The target was a bacterial Stage 0 sporulation protein A homolog.

Target sequence: MQKRILIVDDDAMNLRRTALILVKHYEVVSVESGEAALYKLEKEKFDLILLDIAMPGMSGIETFEHMKDKNIETPVIFLTASGDEDDVMNAIRLGAVNYLKKPFMPNALLDRVEKELDQ

Starting nanobody, numbered sequentially along the chain: QVQLVETGGGLVQPGGSLRLSCTASGFTFRNPWVNWVRQAPGKGLEWLSGIHTRIGFTSYADSVKGRFTISRDNAKNTLYLQMNSLQPDDTAVYFCARPGGYGSVSNIGGMAYWGQGTQVTVSS

Structure prediction before any mutation:
């Protein structure tokens, strides 16, 4: 069965770009907010979550904390930008499996995703 | 069935050194952190150190910084705790422990997987 990946990013262009890299290998679902991500996670199962940190309203870190409160165990890779270093460190201490700095090359994304799915 | 197995404990003189090992078997752990925790006679559990097995970040309790070093073997499934300058107050059972789910490093209440422990005794 093909692995299913949830992508969470408030920027529609980033979602499209990331999804295009992944859809040749995986089933991809994209959402534009943390709230939408939590809704999807209540209704569907995923093998990996790519979660942007800097989102308006509910940040990626806040979204992750809600996932923890709901006992979701799906691995999370955070997508980070310059200036997110403290949030990345906090997310790592809270149990996130990895991170990937934007902008990223397609092969870097694929390698990171493959590594975490092979666990 | 997940098992964590500690080895390397024993009797050592004050000022001495000892290296503990933790070997994991069973299914792949989702949470990337692995921790060392100890329990001295008549005392509660004390978190000592953790390492993030994916990216290598380490964390230490103030009580052991500079004396203890956590590391891992890149051939995998084996983690180490190098203990230097040991003193009688370091006498304890030492455990390898891993959080469940999204459990945080160092949070003993969130540790879901524990080994049987290995005894370290520091005495003249």
């Amino acid at each position: 069965m093909q692995k299913r990946i949830l992508i969470v990013d408030d920027d529609a262009m980033n979602l499209r770009r990331t999804a295009l890299i992944l859809v040749k290998h995986y089933e991809v679902v994209s959402v534009e907010s943390g709230e939408a991500a939590l809704y999807k996670l209540e209704k569907e199962k995923f093998d990996l979550i790519l979660l942007d940190i800097a989102m308006p309203g509910m940040s990626g870190i806040e979204t992750f904390e809600h996932m923890k409160d709901k006992n979701i165990e799906t691995p999370v890779i955070f997508l980070t930008a310059s200036g997110d270093e403290d949030d990345v460190m906090n997310a790592i201490r809270l149990g996130a499996v990895n991170y990937l700095k934007k902008p990223f090359m397609p092969n870097a994304l694929l390698d990171r995703v493959e590594k975490e799915l092979d666990q | 069935q997940v098992q964590l197995v500690e080895t390397g404990g024993g009797l050592v003189q004050p000022g001495g050194s000892l290296r503990l090992s933790c070997t994991a078997s069973g299914f792949t752990f989702r949470n990337p952190w692995v921790n060392w925790v100890r329990q001295a006679p008549g005392k509660g559990l004390e978190w000592l150190s953790g390492i993030h097995t994916r990216i290598g970040f380490t964390s230490y309790a103030d009580s052991v910084k500079g004396r203890f070093t956590i590391s891992r073997d890149n051939a995998k499934n084996t983690l180490y705790l190098q203990m230097n300058s040991l003193q009688p107050d370091d006498t304890a059972v030492y455990f390898c422990a891993r959080p469940g789910g999204y459990g945080s490093v160092s949070n003993i209440g969130g540790m879901a997987y524990w080994g049987q422990g290995t005894q370290v005794t520091v005495s003249s």

All structures and effects reported here were computed predictions, not measurements.

The first variant carried Y102D in CDR3 of the binder. Y102 had rested against target F64, M67, K68, I72, E73, T74 and V76, with hydrogen bonds to K68 and the T74 backbone. Introducing Y102D sharply decreased predicted affinity. No reliable complex emerged, probably because a short, charged side chain could not replace a ring in this partly hydrophobic site.

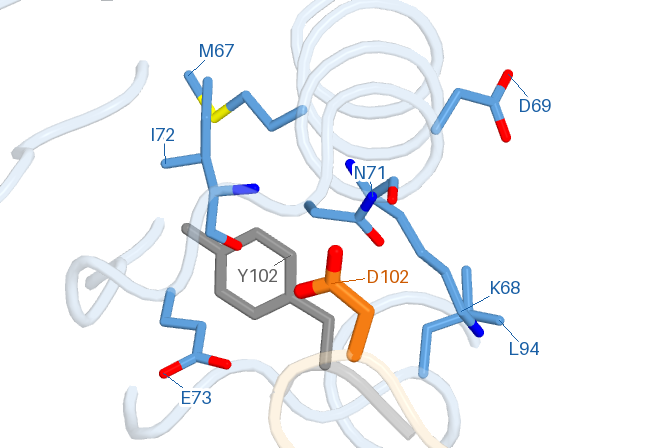
Y102D laid onto the parent's pose, with the old side chain gray, the new one orange and target residues, including M67, K68 and I72, blue. The close-ups each come from a single predicted structure, whose polar contacts are dashed; the description keeps to bonds found in a majority of the models.

R54L replaced a CDR2 arginine that formed a salt bridge with target E116 and touched Q119. Our model estimated that it greatly diminished binding. The nanobody could not be placed with confidence, which suggested that this spot needed a polar partner for E116.

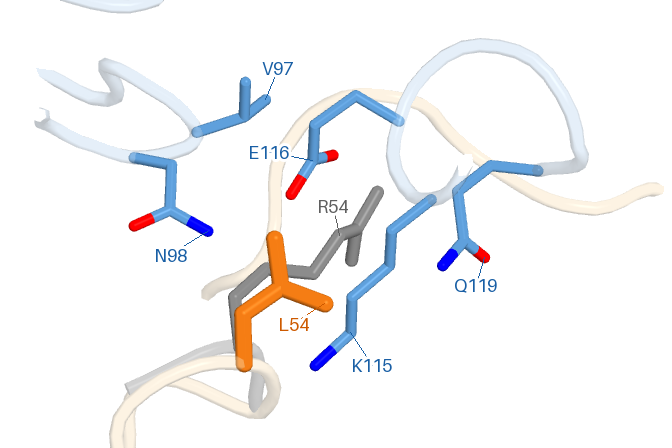
R54L laid onto the parent's pose near target K115, E116 and Q119.

I55V shortened a CDR2 side chain lying against target I92 and Y99. In the prediction, this variant looked like neither a better nor a worse binder than the parent sequence, and it was not kept. Valine reached both residues, which apparently sufficed, although binder P32 lost contact with target G95 and binder S104 with target L94.

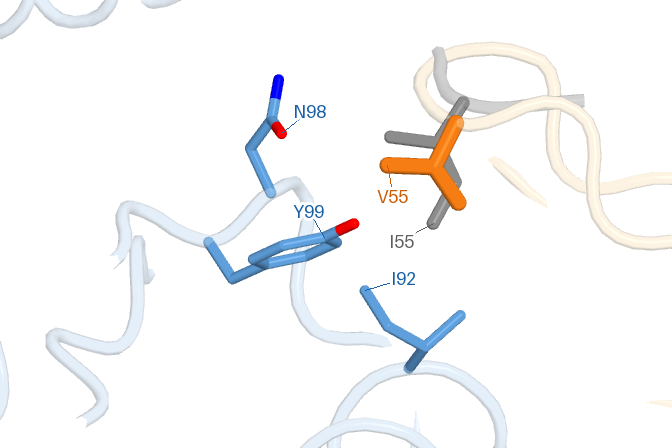
I55V beside target I92, N98 and Y99.

G103L added a side chain to a CDR3 glycine that only grazed target K68, L94 and G95. For this variant, predicted binding deteriorated severely. No dependable pose remained, perhaps because leucine crowded the target or distorted the loop carrying Y102.

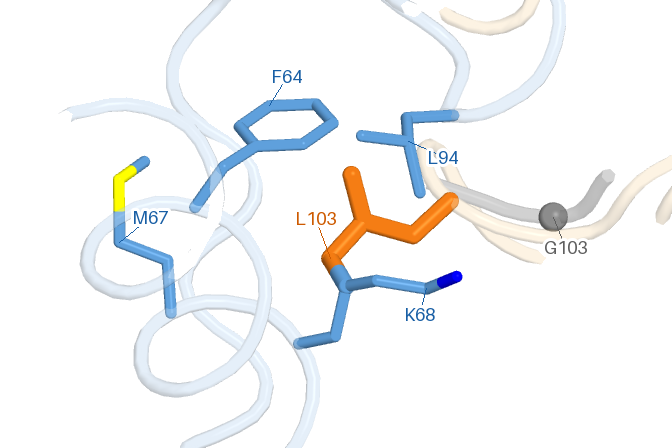
G103L with target F64, M67, K68 and L94.

H52L altered CDR2, where histidine contacted target I92 and V97 and hydrogen-bonded to the A96 backbone. Introducing it greatly decreased modelled affinity. The binding mode became uncertain, plausibly because leucine offered hydrophobic surface but no hydrogen bond.

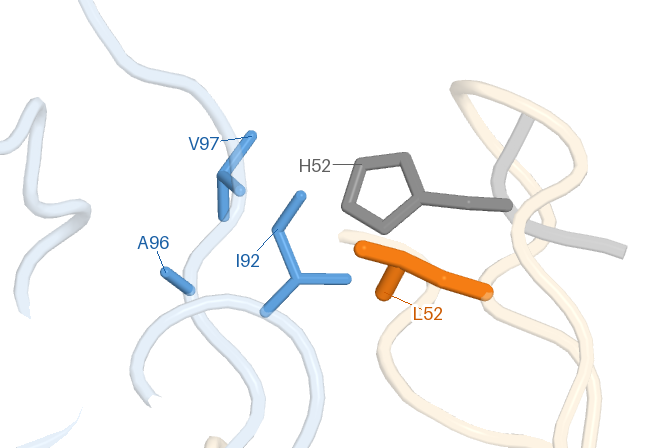
H52L with target I92, A96 and V97.

P32N replaced a CDR1 proline that sat against target G95 and V97. The model estimated a large loss of binding and found no convincing arrangement. Proline may have both stiffened the loop and supplied a compact nonpolar contact, roles that asparagine would fill poorly.

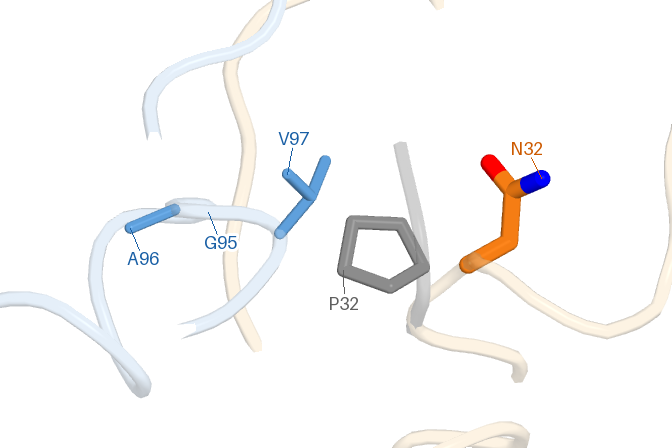
P32N overlaid on the parent's pose beside target G95, A96 and V97.

W33L removed a CDR1 tryptophan that leaned on target I92 and R93 and hydrogen-bonded to the I92 backbone. As modelled, the variant looked like a far worse binder than the parent sequence. Its contacts could not be assigned, but leucine lacks both the broad ring and the NH donor of tryptophan, and either loss could have mattered.

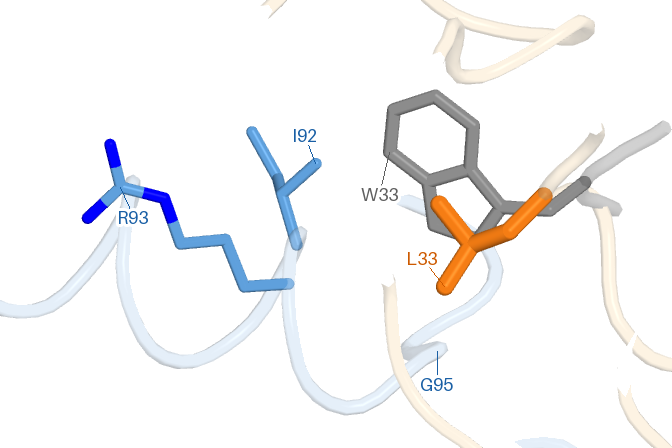
W33L near target I92, R93 and G95.

R54H changed the CDR2 arginine that paired with target E116 and touched Q119. For this variant, predicted binding improved, and it became the parent sequence. H54 contacted target V97 and E116, hydrogen-bonded to E116 and the V97 backbone, and bonded to K115 through its own backbone. Together with R54L, this suggested that hydrogen bonding mattered more here than a full positive charge.

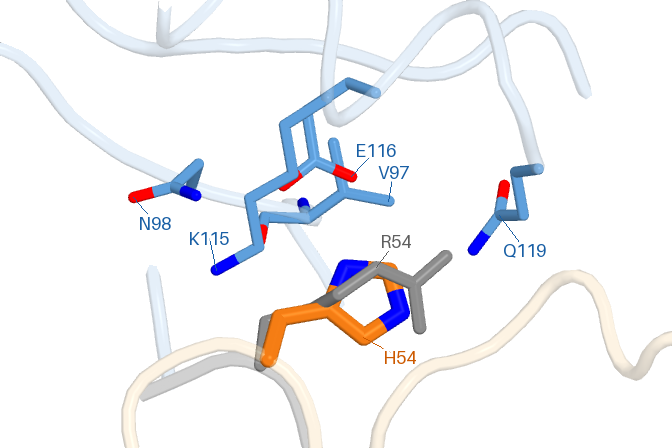
R54H among target V97, K115, E116 and Q119.

S104F was made on this new parent, in which the CDR3 serine touched target L94. Introducing the substitution sharply decreased computed affinity. No trustworthy pose was found, possibly because the ring was too bulky or too nonpolar for a position near target K68 and R93.

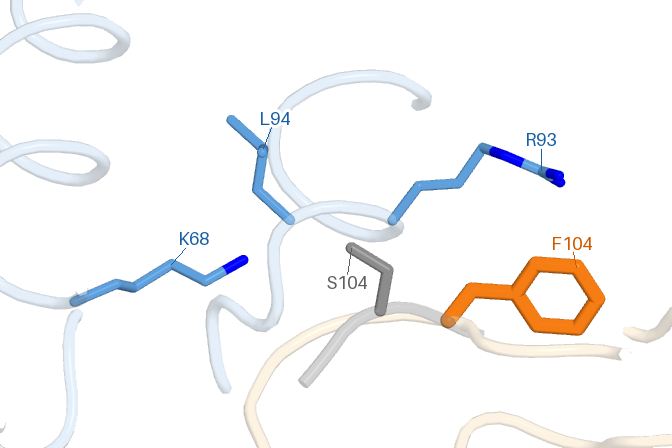
S104F with target K68, R93 and L94.

P32D put an acid in place of the CDR1 proline that contacted target G95 and V97. Our model estimated that it greatly diminished binding. As with asparagine, the complex was poorly defined, consistent with a need for proline's shape and nonpolar surface.

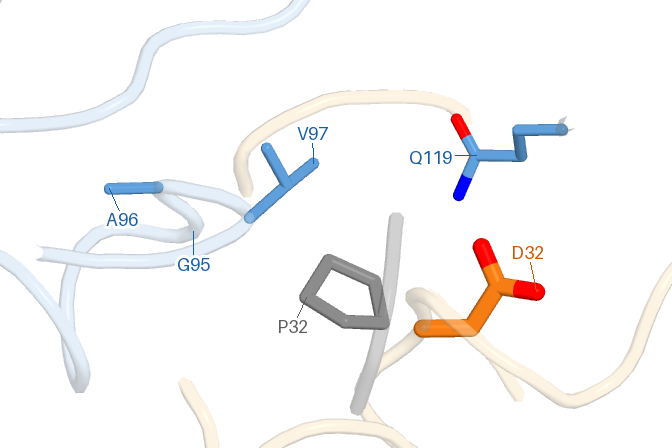
P32D laid onto the parent's pose near target G95, V97 and Q119.

G101D changed a CDR3 glycine that lightly brushed target E73. The variant looked like a much worse predicted binder than the parent sequence and gave no reliable complex. Repulsion from E73 was one possible cause, and loss of a backbone conformation available to glycine was another.

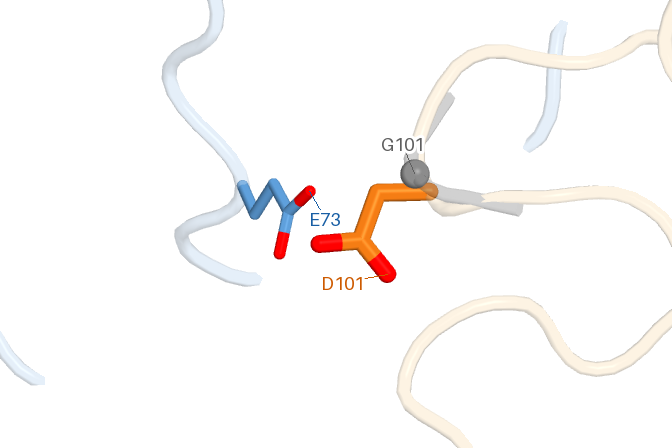
G101D overlaid on the parent's pose next to target E73.

V105W enlarged a CDR3 valine that lay against target R93 and shared a backbone-to-backbone hydrogen bond with it. For this variant, modelled binding deteriorated. Tryptophan still touched R93, but the hydrogen bond was gone, so the larger side chain may have pushed the backbones out of alignment.

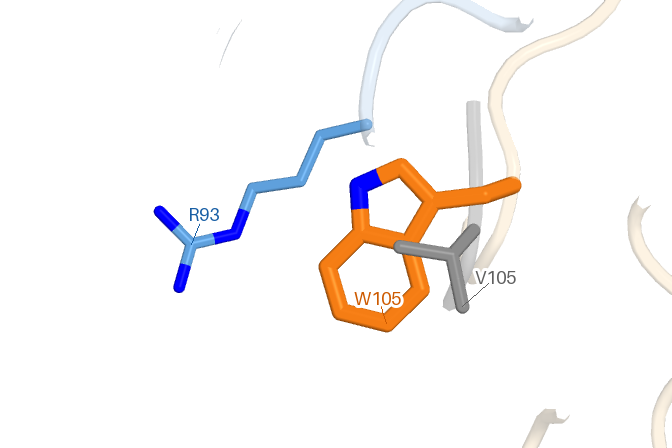
V105W beside target R93.

P32H substituted histidine for the CDR1 proline resting on target G95 and V97. Introducing it decreased predicted affinity by a wide margin and left the pose uncertain. Since asparagine, aspartate and histidine fared alike, losing proline seemed the likeliest cause, although no nonpolar replacement was tested.

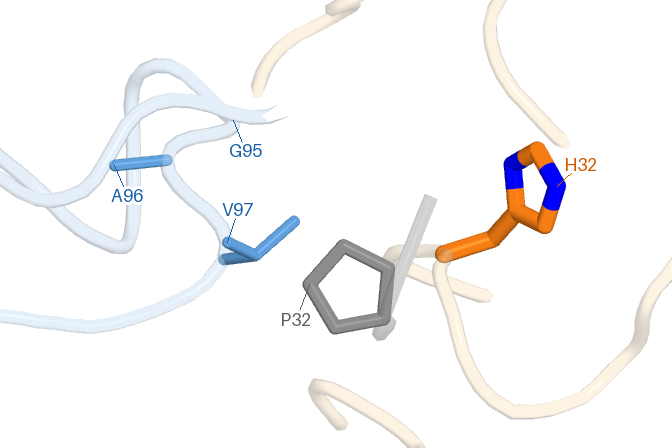
P32H with target G95, A96 and V97.

F57M exchanged a CDR2 ring, which touched target M89 in this parent, for a flexible side chain. The model estimated essentially no change in binding, and F57 was retained. Methionine reached target I92 and R93 as well as M89. The added contacts brought no evident benefit, suggesting that either hydrophobic residue covered the patch adequately.

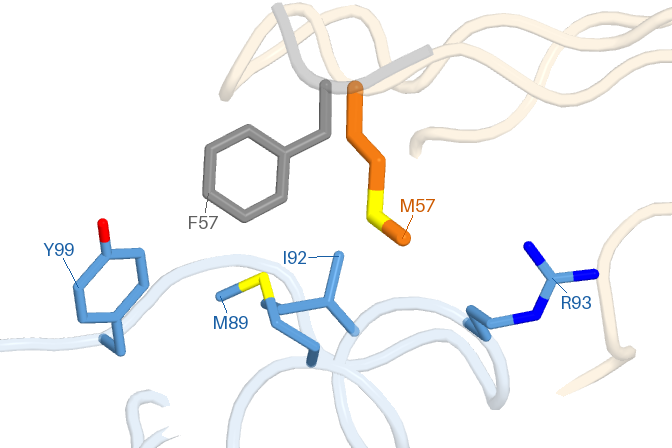
F57M near target M89, I92, R93 and Y99.

S104D placed a negative charge at the CDR3 serine that contacted target L94. In the prediction, the variant looked like a better binder than the parent sequence, and the substitution was carried forward with R54H. D104 formed a salt bridge with target R93. Binder G103 gained a backbone-to-backbone hydrogen bond with target L94, and binder Y102 gained contact with target G95 while losing M67 and I72. Binder H54 also lost its bond to the target V97 backbone. The charge pairing and new backbone bond probably outweighed these losses, whereas phenylalanine had offered R93 no countercharge.

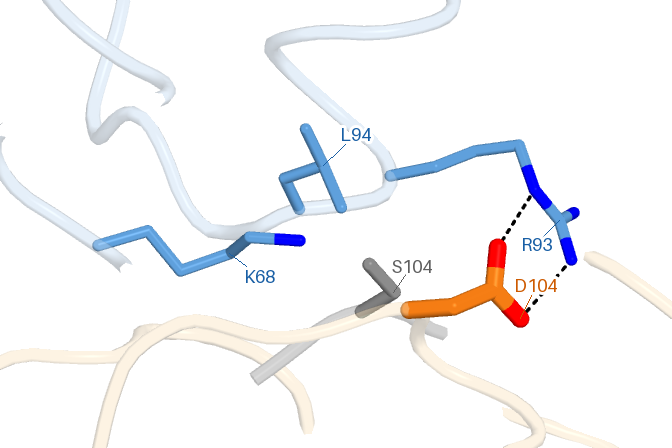
S104D with target K68, R93 and L94.

R30F replaced a CDR1 arginine that lay along target E73 and P75 in the updated parent. For this variant, predicted binding stayed about the same, and it was not adopted. Phenylalanine kept only the E73 contact, implying that neither the positive charge nor the contact with P75 contributed much.

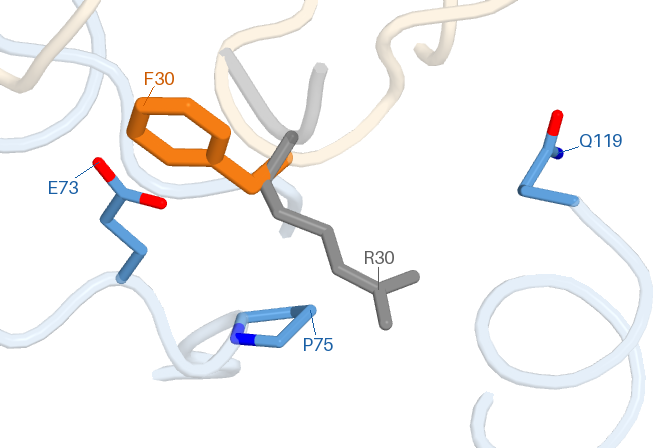
R30F near target E73, P75 and Q119.

I55L moved the branch point of the CDR2 side chain that met target I92 and Y99. Introducing it left computed affinity essentially unchanged, so I55 stayed. Leucine kept those contacts and added target N98, while binder H54 lost contact with target Q119. As with valine, a moderately sized aliphatic group seemed to be enough.

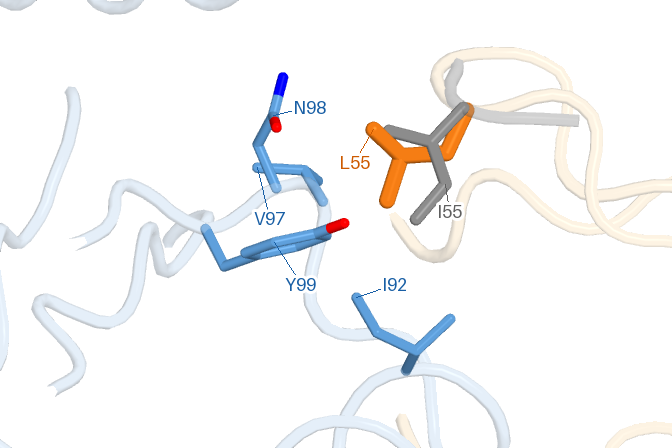
I55L among target I92, V97, N98 and Y99.

H52V put a small branched residue in place of the CDR2 histidine that touched target I92 and V97 and bonded to the A96 backbone. Our model estimated that it greatly diminished binding, and no credible pose remained. Valine and leucine both lack histidine's flat ring and hydrogen-bonding atoms, which probably explained their similar outcomes.

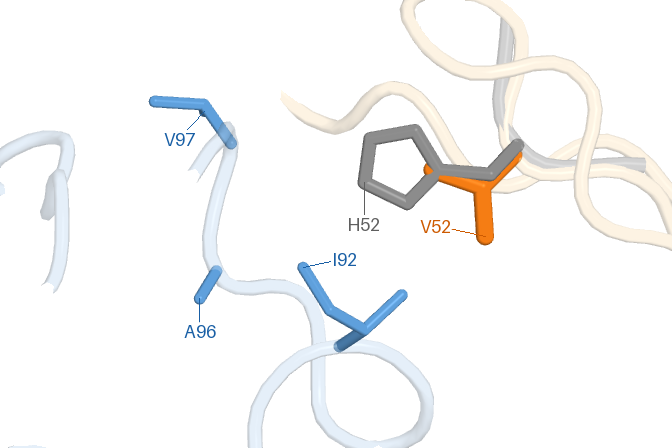
H52V laid onto the parent's pose beside target I92, A96 and V97.

The best design overall was R54H/S104D. It was predicted to bind far better than the starting nanobody, although confidence in its modelled interface was only moderate.

Final sequence: QVQLVETGGGLVQPGGSLRLSCTASGFTFRNPWVNWVRQAPGKGLEWLSGIHTHIGFTSYADSVKGRFTISRDNAKNTLYLQMNSLQPDDTAVYFCARPGGYGDVSNIGGMAYWGQGTQVTVSS

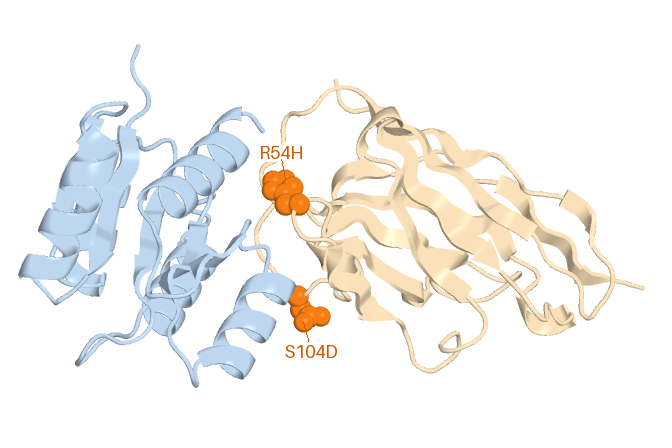
The whole final complex, with the target pale blue, the binder pale orange and the R54H/S104D side chains as orange spheres.

Taken together, the predictions favored a binder that covered the target stretch from I92 to V97 with close packing and hydrogen bonds to its backbone. On the binder, this meant proline at 32, tryptophan at 33 and histidine at 52, with a compact V105 preserving the backbone bond to target R93. The aromatic ring of binder Y102 occupied the neighboring site around target F64, K68 and E73. The predicted gains came from matching polar side chains to target charges: a hydrogen-bonding histidine at 54 for E116, and a small acid at 104 for R93.

Binder positions 55 and 57 accepted the other hydrophobic residues tried, and position 30 accepted phenylalanine, all without predicted gain. The predictions disfavored aliphatic replacements at 33, 52 and 54, polar replacements for P32, an acid in place of Y102, and large aromatics at 104 and 105. They also favored leaving G101 and G103 as glycines, even though both had made little contact with the target when they were substituted.